Side chains at the interface of a minibinder and DOPA 4,5-dioxygenase

The surface covered by the binder is a patch of strands, bordered by loops and by helical residues, on DOPA 4,5-dioxygenase from Dimargaritaceae. It mixes hydrophobic side chains with polar and charged ones. Every structure here is computed, and every change in binding is a prediction, not a measurement.

Target sequence: MASATIFPSPIAAYDIHVYFDHTNVDQTQIAQQFHAHIAKTFPNLRLFGLCRGPVGPHVTGMFQGIIGTPEEFGAVVPWLTLNRRGLSILLHPHTGDDVADHSIYAIWIGDQMPINLDVLRRLRH

Starting binder, 87 residues: MFEEYYEDFDVEEAEELFKSVLEEAIELFEKYGLENPVLLSMYRFLLFLYEALKANGVDMENKADGYEERYEELKDAVEEYLEKKRQ

Structure prediction before any mutation:
């Protein structure tokens, strides 16, 4: 069997969202340390800085990474399970259905967090 | 539309993040075009950041460095592409 080099249709990529309580100084420091650890471990991973408050469907602080290939998925995801420092992580595909991507297609590492799906429903208008 | 200000929202930090994501998205768009799946993820993040900034009182028009115009150009291109894909 040949190894997959792209995700199966309709999955274009995966987003990583790491959540933290932005009103808690200690948890914010943990998130910053985890962010730095990811960046050092996976220097080619698309990884963006912390949002210290709600953005879009995300109701707490979070930061985002993007997994573009199955090879990245296979390397990054297991590492996240071992190193997340107790933070919850949403891993969701981009399939063209934003609501489903953040709900029935979502993978949670750690505790599931609330997601504001109504924001996503409004995107299509 | 977000109608409420978030008291713990750091507007300056969020705007710097928006510009950072936008710069990377534009670079990907110029190199690989609209079929790069990572670009579409970045676009969604930009959309959410843009709306959060507006909801927190940032004037997203007439920026001195013009980044809002660069975002609007990217948005128009991506939205046209996505509309065609939905047909």
């Amino acid at each position: 069997m040949a190894s997959a080099t792209i995700f199966p249709s309709p999955i274009a990529a995966y987003d990583i969202h790491v959540y933290f309580d932005h009103t808690n100084v200690d948890q914010t420091q943990i998130a910053q340390q985890f962010h730095a650890h990811i960046a050092k471990t996976f220097p080619n991973l698309r990884l963006f800085g912390l949002c210290r408050g709600p953005v879009g469907p995300h109701v707490t602080g979070m930061f985002q990474g993007i997994i573009g290939t199955p090879e990245e998925f296979g390397a990054v995801v297991p590492w996240l399970t071992l190193n997340r420092r107790g933070l919850s992580i949403l891993l969701h595909p981009h399939t063209g259905d934003d609501v489903a991507d953040h709900s029935i297609y979502a993978i949670w590492i750690g505790d599931q967090m609330p997601i504001n799906l109504d924001v996503l429903r409004r995107l299509r208008h | 539309m977000f109608e409420e200000y978030y008291e713990d929202f750091d507007v300056e930090e969020a705007e710097e993040l928006f510009k950072s994501v936008l710069e990377e998205a534009i670079e990907l768009f110029e190199k690989y075009g609209l079929e790069n799946p990572v670009l579409l993820s970045m676009y969604r993040f930009l959309l959410f950041l843009y709306e959060a900034l507006k909801a927190n009182g940032v004037d997203m028009e007439n920026k001195a460095d013009g980044y809002e115009e660069r975002y609007e150009e990217l948005k128009d291109a991506v939205e046209e592409y996505l509309e065609k894909k939905r047909q």

The binder's first helix runs along the target loop from R46 to G53, while its second crosses the strands and reaches L120 and L123. Both chains have an F48, so note which is meant. Each mutant is made from, and compared with, the best design so far, called the reference.

We begin with L49->I in helix 2, where leucine rests against target V55. Predicted affinity is essentially unchanged, and the reference stays. Isoleucine only grazes V55, suggesting that this contact can loosen at little cost.

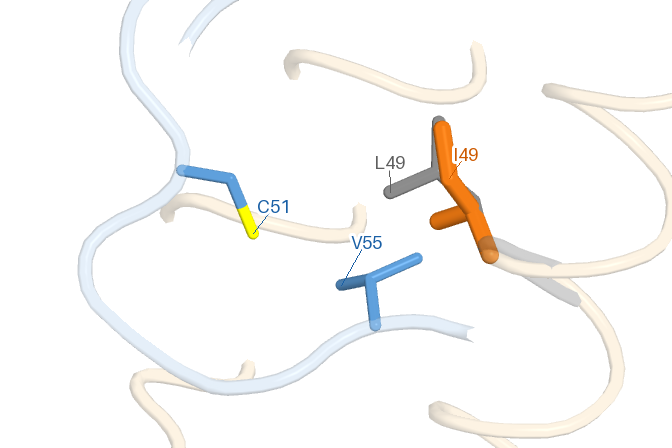
L49->I near target C51 and V55, with the old side chain gray, the new one orange and target residues blue. Throughout, dashed lines are the polar contacts of just the one model drawn; the text counts only contacts that most of the models share.

The next mutant combines L17->D and M42->I. In helix 1, L17 lies on target G49; in helix 2, M42 lies on target R46 and F48. The result is a large predicted loss. Aspartate just brushes target L50 and C51, while isoleucine keeps target F48 and trades R46 for I66. A charge in place of leucine or a shorter, branched residue in place of methionine could each spoil the packing.

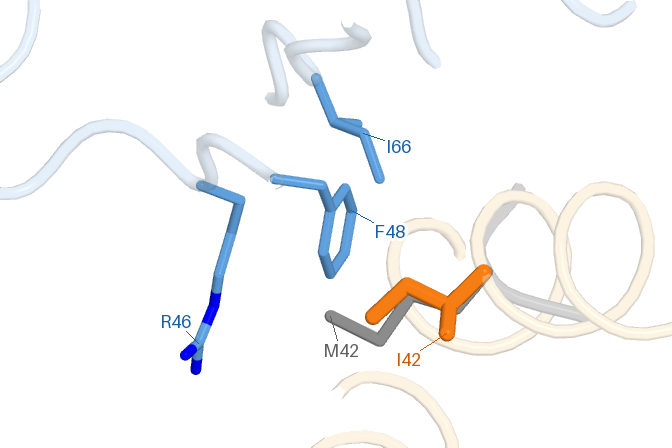
M42->I with target R46, F48 and I66.

P37->M replaces a helix 2 proline that sits against target A12. This is predicted to diminish binding. Methionine still meets A12, so the contacts do not explain the loss; perhaps the rigid proline helps shape this end of the helix.

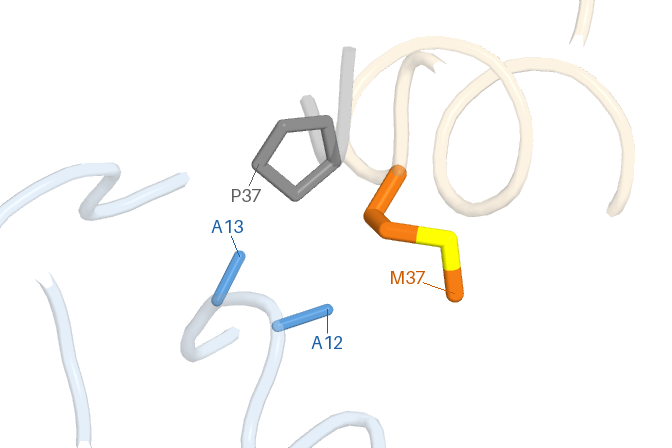
P37->M beside target A12 and A13.

Now take F9->I with F48->D. F9, in helix 1, touches target G53, and binder F48, in helix 2, nestles among target V55, G56, P57, L120 and L123. The calculation strongly disfavors the pair and finds no reliable bound arrangement. A carboxylate would suit that hydrophobic pocket poorly, although the two edits are not tested apart.

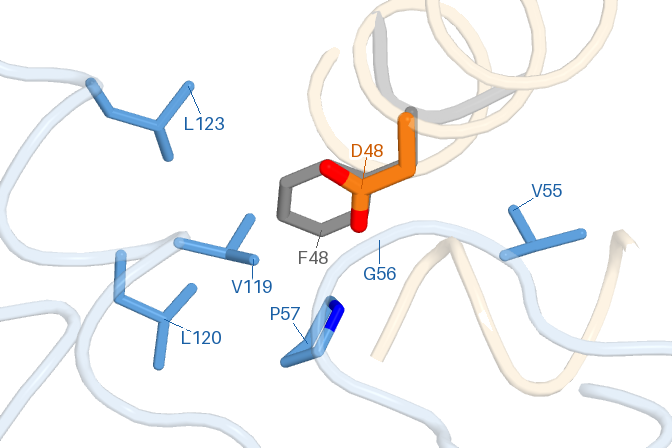
F48->D, overlaid on the reference pose, among target V55, P57, L120 and L123.

D8->E with F48->M changes the same phenylalanine, along with a helix 1 aspartate that skims target H22, T23 and R52. Predicted affinity is lower. Glutamate skims only R52. Methionine keeps target G56, P57 and L123 but loses V55 and L120, and binder L47 comes away from L123. The flexible chain may fill the pocket less well than a ring.

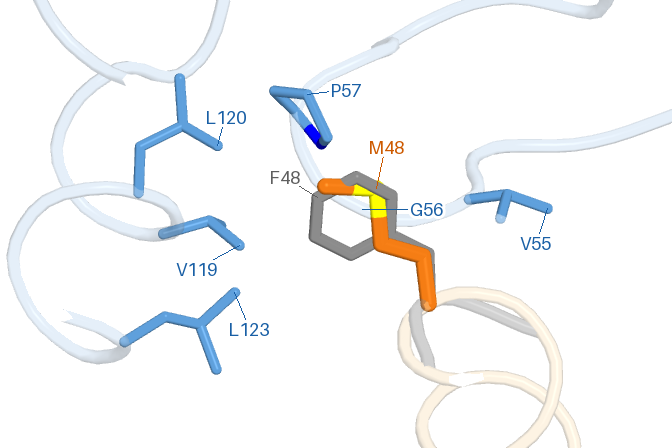
F48->M among target V55, G56, P57, L120 and L123.

Consider E24->D and F45->N. E24, in helix 1, forms a salt bridge with target R46 and leans on target F48. F45, in helix 2, contacts target F48, C51, M62 and Q64. The predicted effect is strongly negative. Aspartate keeps the salt bridge but leaves target F48, and asparagine retains only Q64, now with a hydrogen bond. Lost nonpolar contact at either position is a plausible cause.

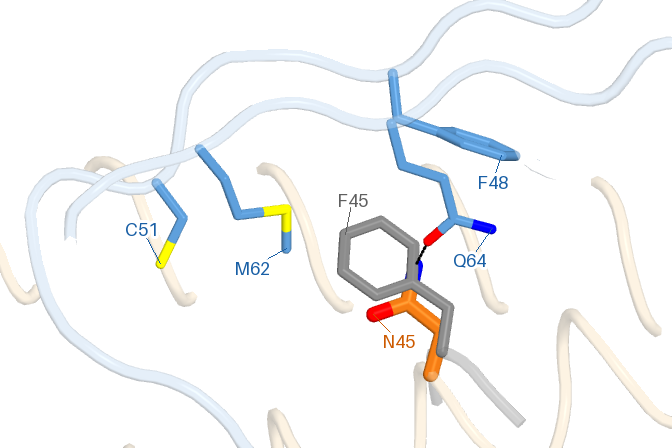
F45->N with target F48, C51, M62 and Q64.

M1->F and F2->Y alter the loop at the binder's N-terminus, where neither residue has a lasting target contact. The calculation is indifferent. The new rings do not settle on the target either, which probably explains why.

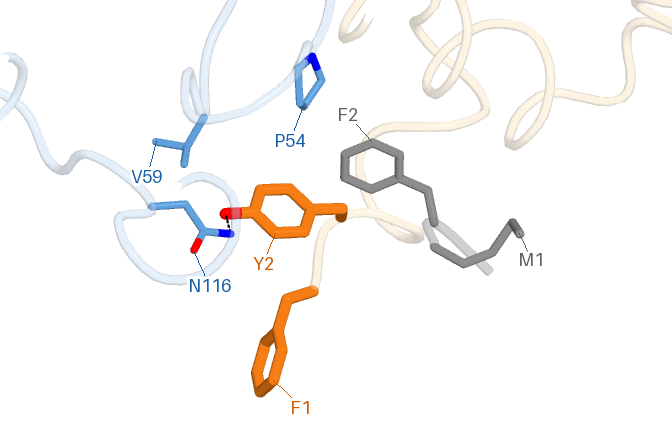
M1->F and F2->Y near target P54, V59 and N116, with the old binder overlaid on the new pose.

Next comes D8->E alone, at the residue that skims target H22, T23 and R52. Predicted binding holds level, with glutamate still only brushing R52. The earlier loss with F48->M therefore most likely belongs to the methionine.

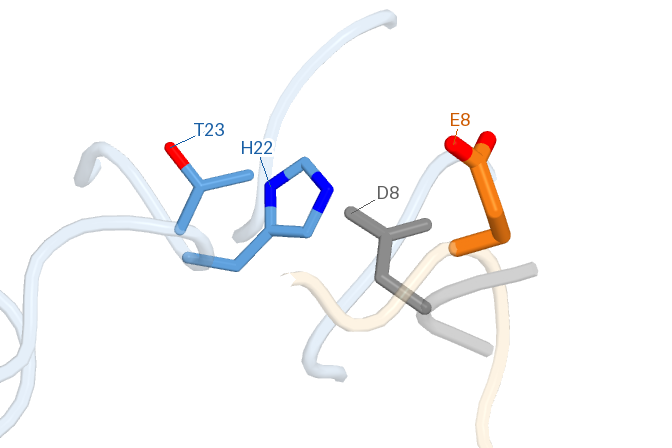
D8->E near target H22 and T23.

F9->Y adds a hydroxyl to the binder ring that touches target G53. There is no appreciable predicted change. Tyrosine rests on target R52 instead, apparently exchanging one peripheral contact for another.

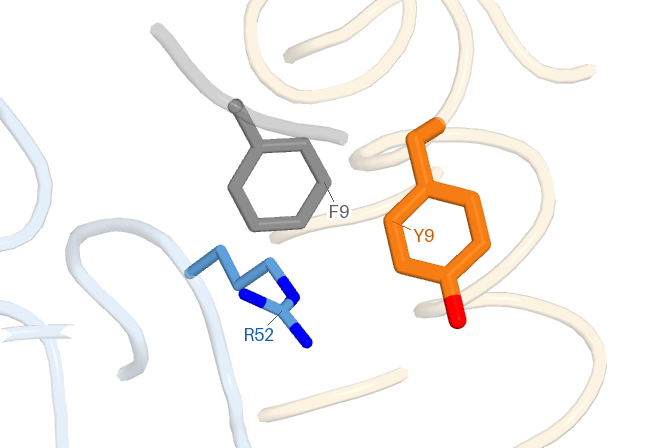
F9->Y beside target R52, with the old binder overlaid on the new pose.

V21->M lengthens a helix 1 side chain that presses on target F48. The calculation disfavors it. Methionine still reaches that ring, but binder F45 shifts from it toward target V55, and binder L47 loses target L123. The extra length probably crowds its neighbors.

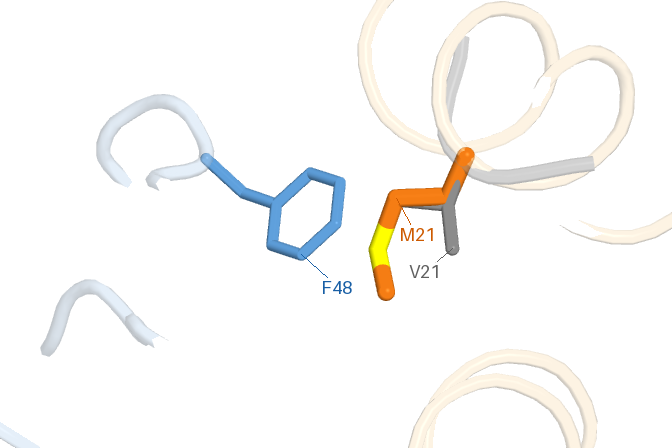
V21->M against target F48.

M42->E and F45->L change neighbors on helix 2 that share target F48; M42 also touches R46, and F45 touches C51, M62 and Q64. Predicted affinity is far lower. Glutamate keeps only target F48, forming no salt bridge with R46, and leucine loses C51 and M62. Both the added charge and the missing ring may contribute.

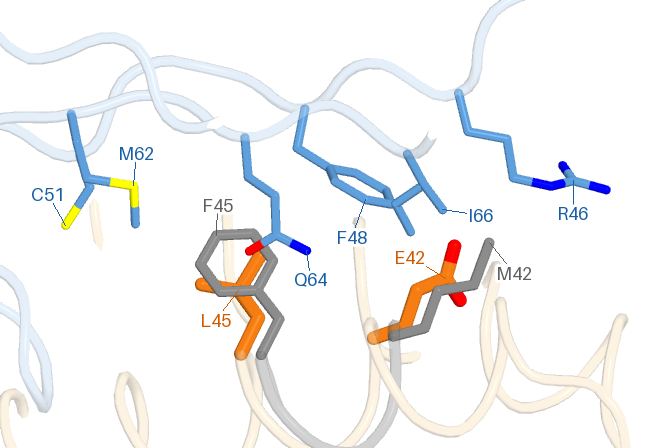
M42->E and F45->L with target R46, F48, C51, M62 and Q64.

Another mutant pairs F2->S, at a position with no stable contact, with S41->H. In helix 2, S41 hydrogen bonds to target D15, Q64 and H94 and fits against I66 and H94. This pair is predicted to diminish binding greatly. S2 stays off the target, while H41 keeps the bonds to D15 and H94 but loses Q64. Histidine may be too bulky for this polar site, though its effect is not isolated.

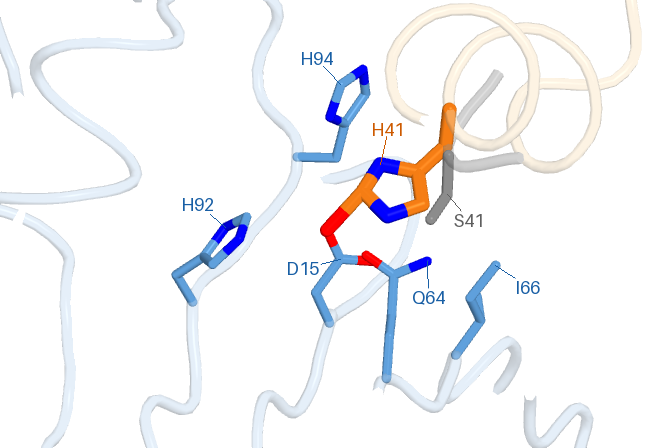
S41->H among target D15, Q64, I66, H92 and H94.

L28->V shortens a helix 1 residue that lies against target R46. This brings a predicted gain, and the mutant becomes the reference. Valine scarcely reaches R46, while binder E24 now packs against the arginine as well as pairing with its charge, and binder F9 leaves target G53. The smaller residue may give R46 room to settle.

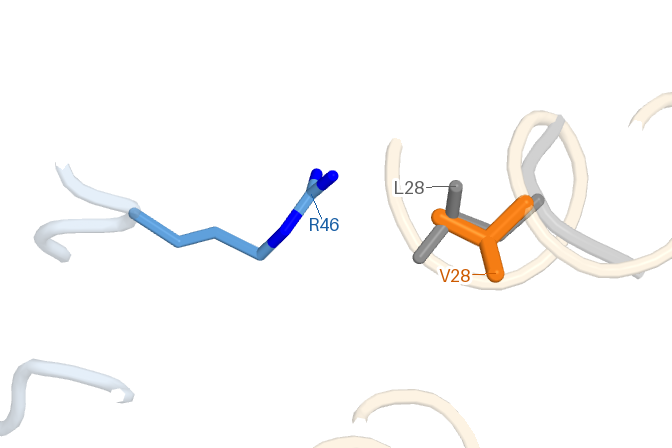
L28->V beside target R46.

With V28 in place, L40->R changes a helix 2 leucine that has no regular target partner. The predicted effect is neutral, so the edit is not kept. R40 and binder R44 both come to rest on target H94, while binder L47 loses target L123. Added contact need not raise predicted affinity.

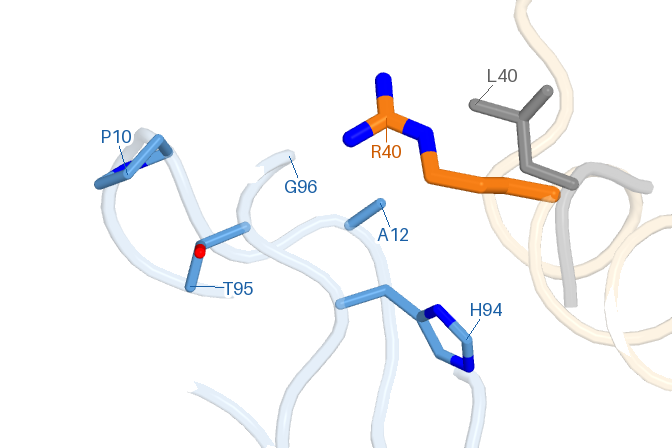
L40->R near target P10, A12, H94, T95 and G96.

F48->D is now combined with A52->E, also in helix 2. Binder F48 sits against target G56, P57, L120 and L123, and A52 grazes target V55. A large predicted loss follows, with no dependable placement of the binder. Both mutants carrying D48 behave this way, which points to charge in the pocket, though E52 may add to the harm.

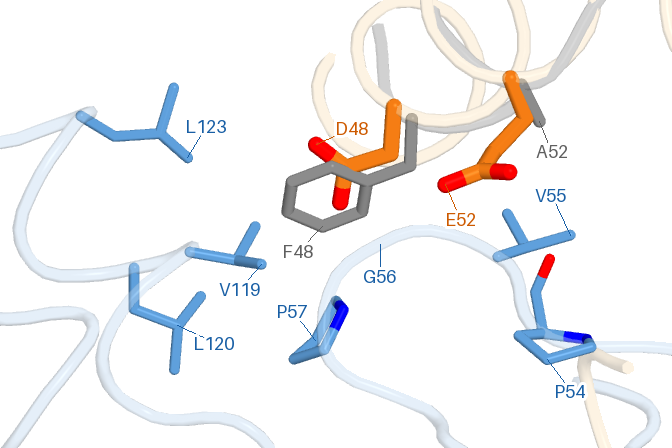
F48->D and A52->E, overlaid on the reference pose, near target V55, P57, L120 and L123.

F9->E and A14->L both fall in helix 1, where F9 now just brushes target P54 and A14 has no settled contact. Together they are predicted to boost binding, and both join V28 in the new reference. E9 stays clear of the target, and L14 lightly touches target C51 and V55. Binder Y6 gains packing on target R52 and G53 and a hydrogen bond to the G53 backbone, while binder E24 and L47 lose their packing on R46 and L123. Better seating of Y6 may explain the gain, but neither edit can take the credit alone.

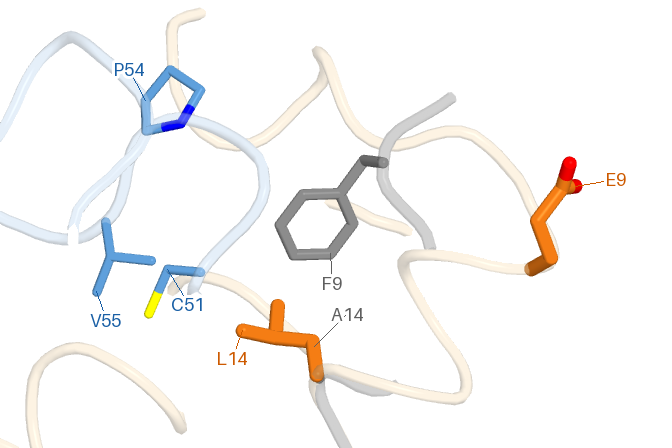
F9->E and A14->L near target C51, P54 and V55.

E3->Y with R44->H changes an N-terminal loop residue that skims target P54 and G56, and a helix 2 arginine that forms a salt bridge with target D98. Predicted affinity stays about the same, as does the reference. Tyrosine lies on target P54 and V59, while histidine gives up the salt bridge and only grazes H94 and D98. The effects may cancel, or both may be small.

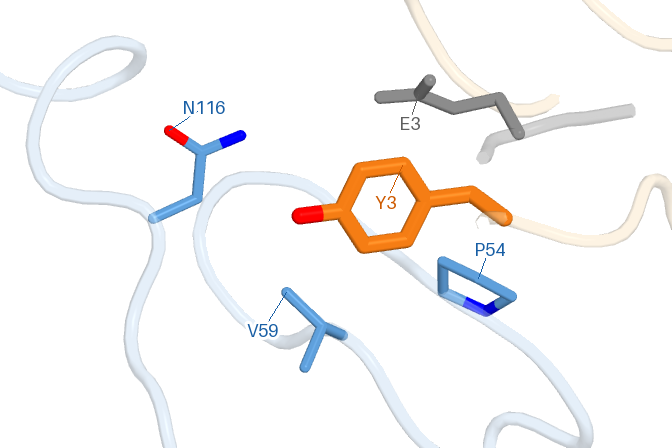
E3->Y near target P54, V59 and N116, with the old binder overlaid on the new pose.

F45->K is a single edit at the binder ring that now contacts target F48, C51 and Q64. It is heavily disfavored by the calculation, which yields no trustworthy complex. This isolates position 45 and agrees with the mutants carrying asparagine or leucine there: the site appears to need a large, nonpolar ring.

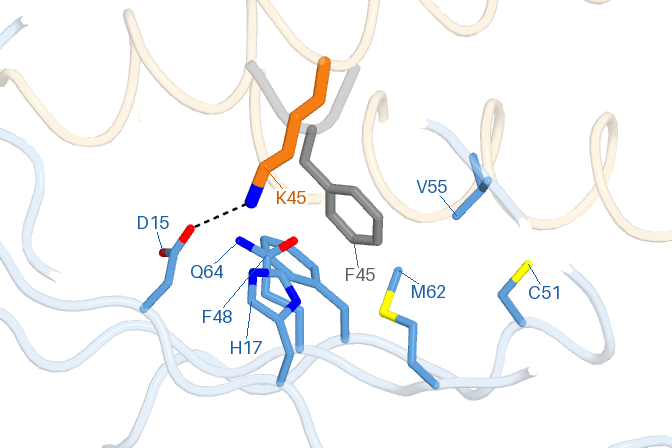
F45->K among target D15, F48, C51, M62 and Q64.

K84->R sits in helix 3, where lysine has no persistent target contact. Predicted binding is unaffected, and the reference stands. Arginine has no such contact either, as expected so far from the interface.

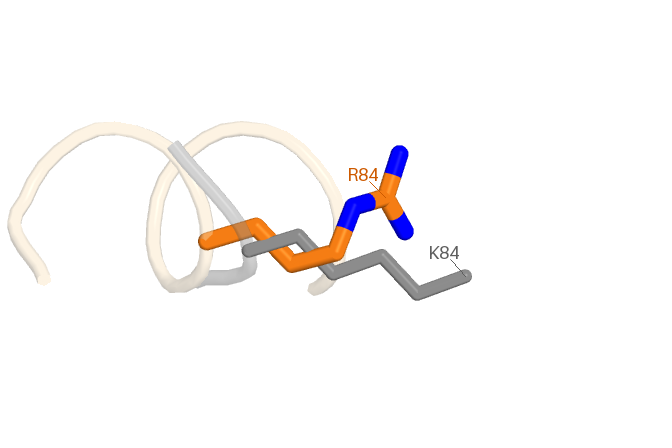
K84->R, with no target residue close enough to draw.

The best design overall carries F9->E, A14->L and L28->V. Its predicted affinity is much higher than that of the starting binder, and its interface is modelled with confidence.

Final binder: MFEEYYEDEDVEELEELFKSVLEEAIEVFEKYGLENPVLLSMYRFLLFLYEALKANGVDMENKADGYEERYEELKDAVEEYLEKKRQ

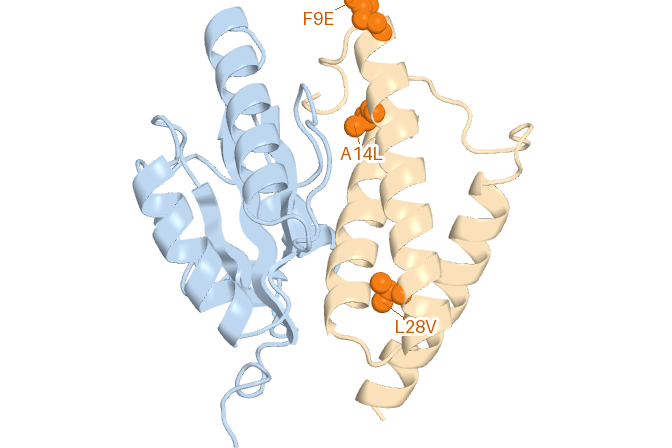
The final complex, with the target pale blue, the binder pale orange and the side chains that differ from the start as orange spheres.

For this target, the predictions favor two phenylalanines on binder helix 2: F45 against target F48, C51 and Q64, and F48 in the pocket of V55, G56, P57, L120 and L123. They favor keeping proline at binder position 37 and compact valines at 21 and 28. On the weaker evidence of paired edits, they also favor a small hydrogen-bonding serine at 41 for target D15, Q64 and H94, hydrophobic L17 and M42 along the target loop, and E24 opposite target R46. The predicted gains come from helix 1, through V28 and through E9 with L14, a pair that accompanies closer contact between binder Y6 and that loop. Binder positions 1, 2, 8, 40, 49 and 84 tolerate the substitutions that leave predicted binding level, although F2->S remains unresolved. Avoid charges or smaller side chains in place of the two helix 2 rings, and extra bulk at 21 or, probably, 41.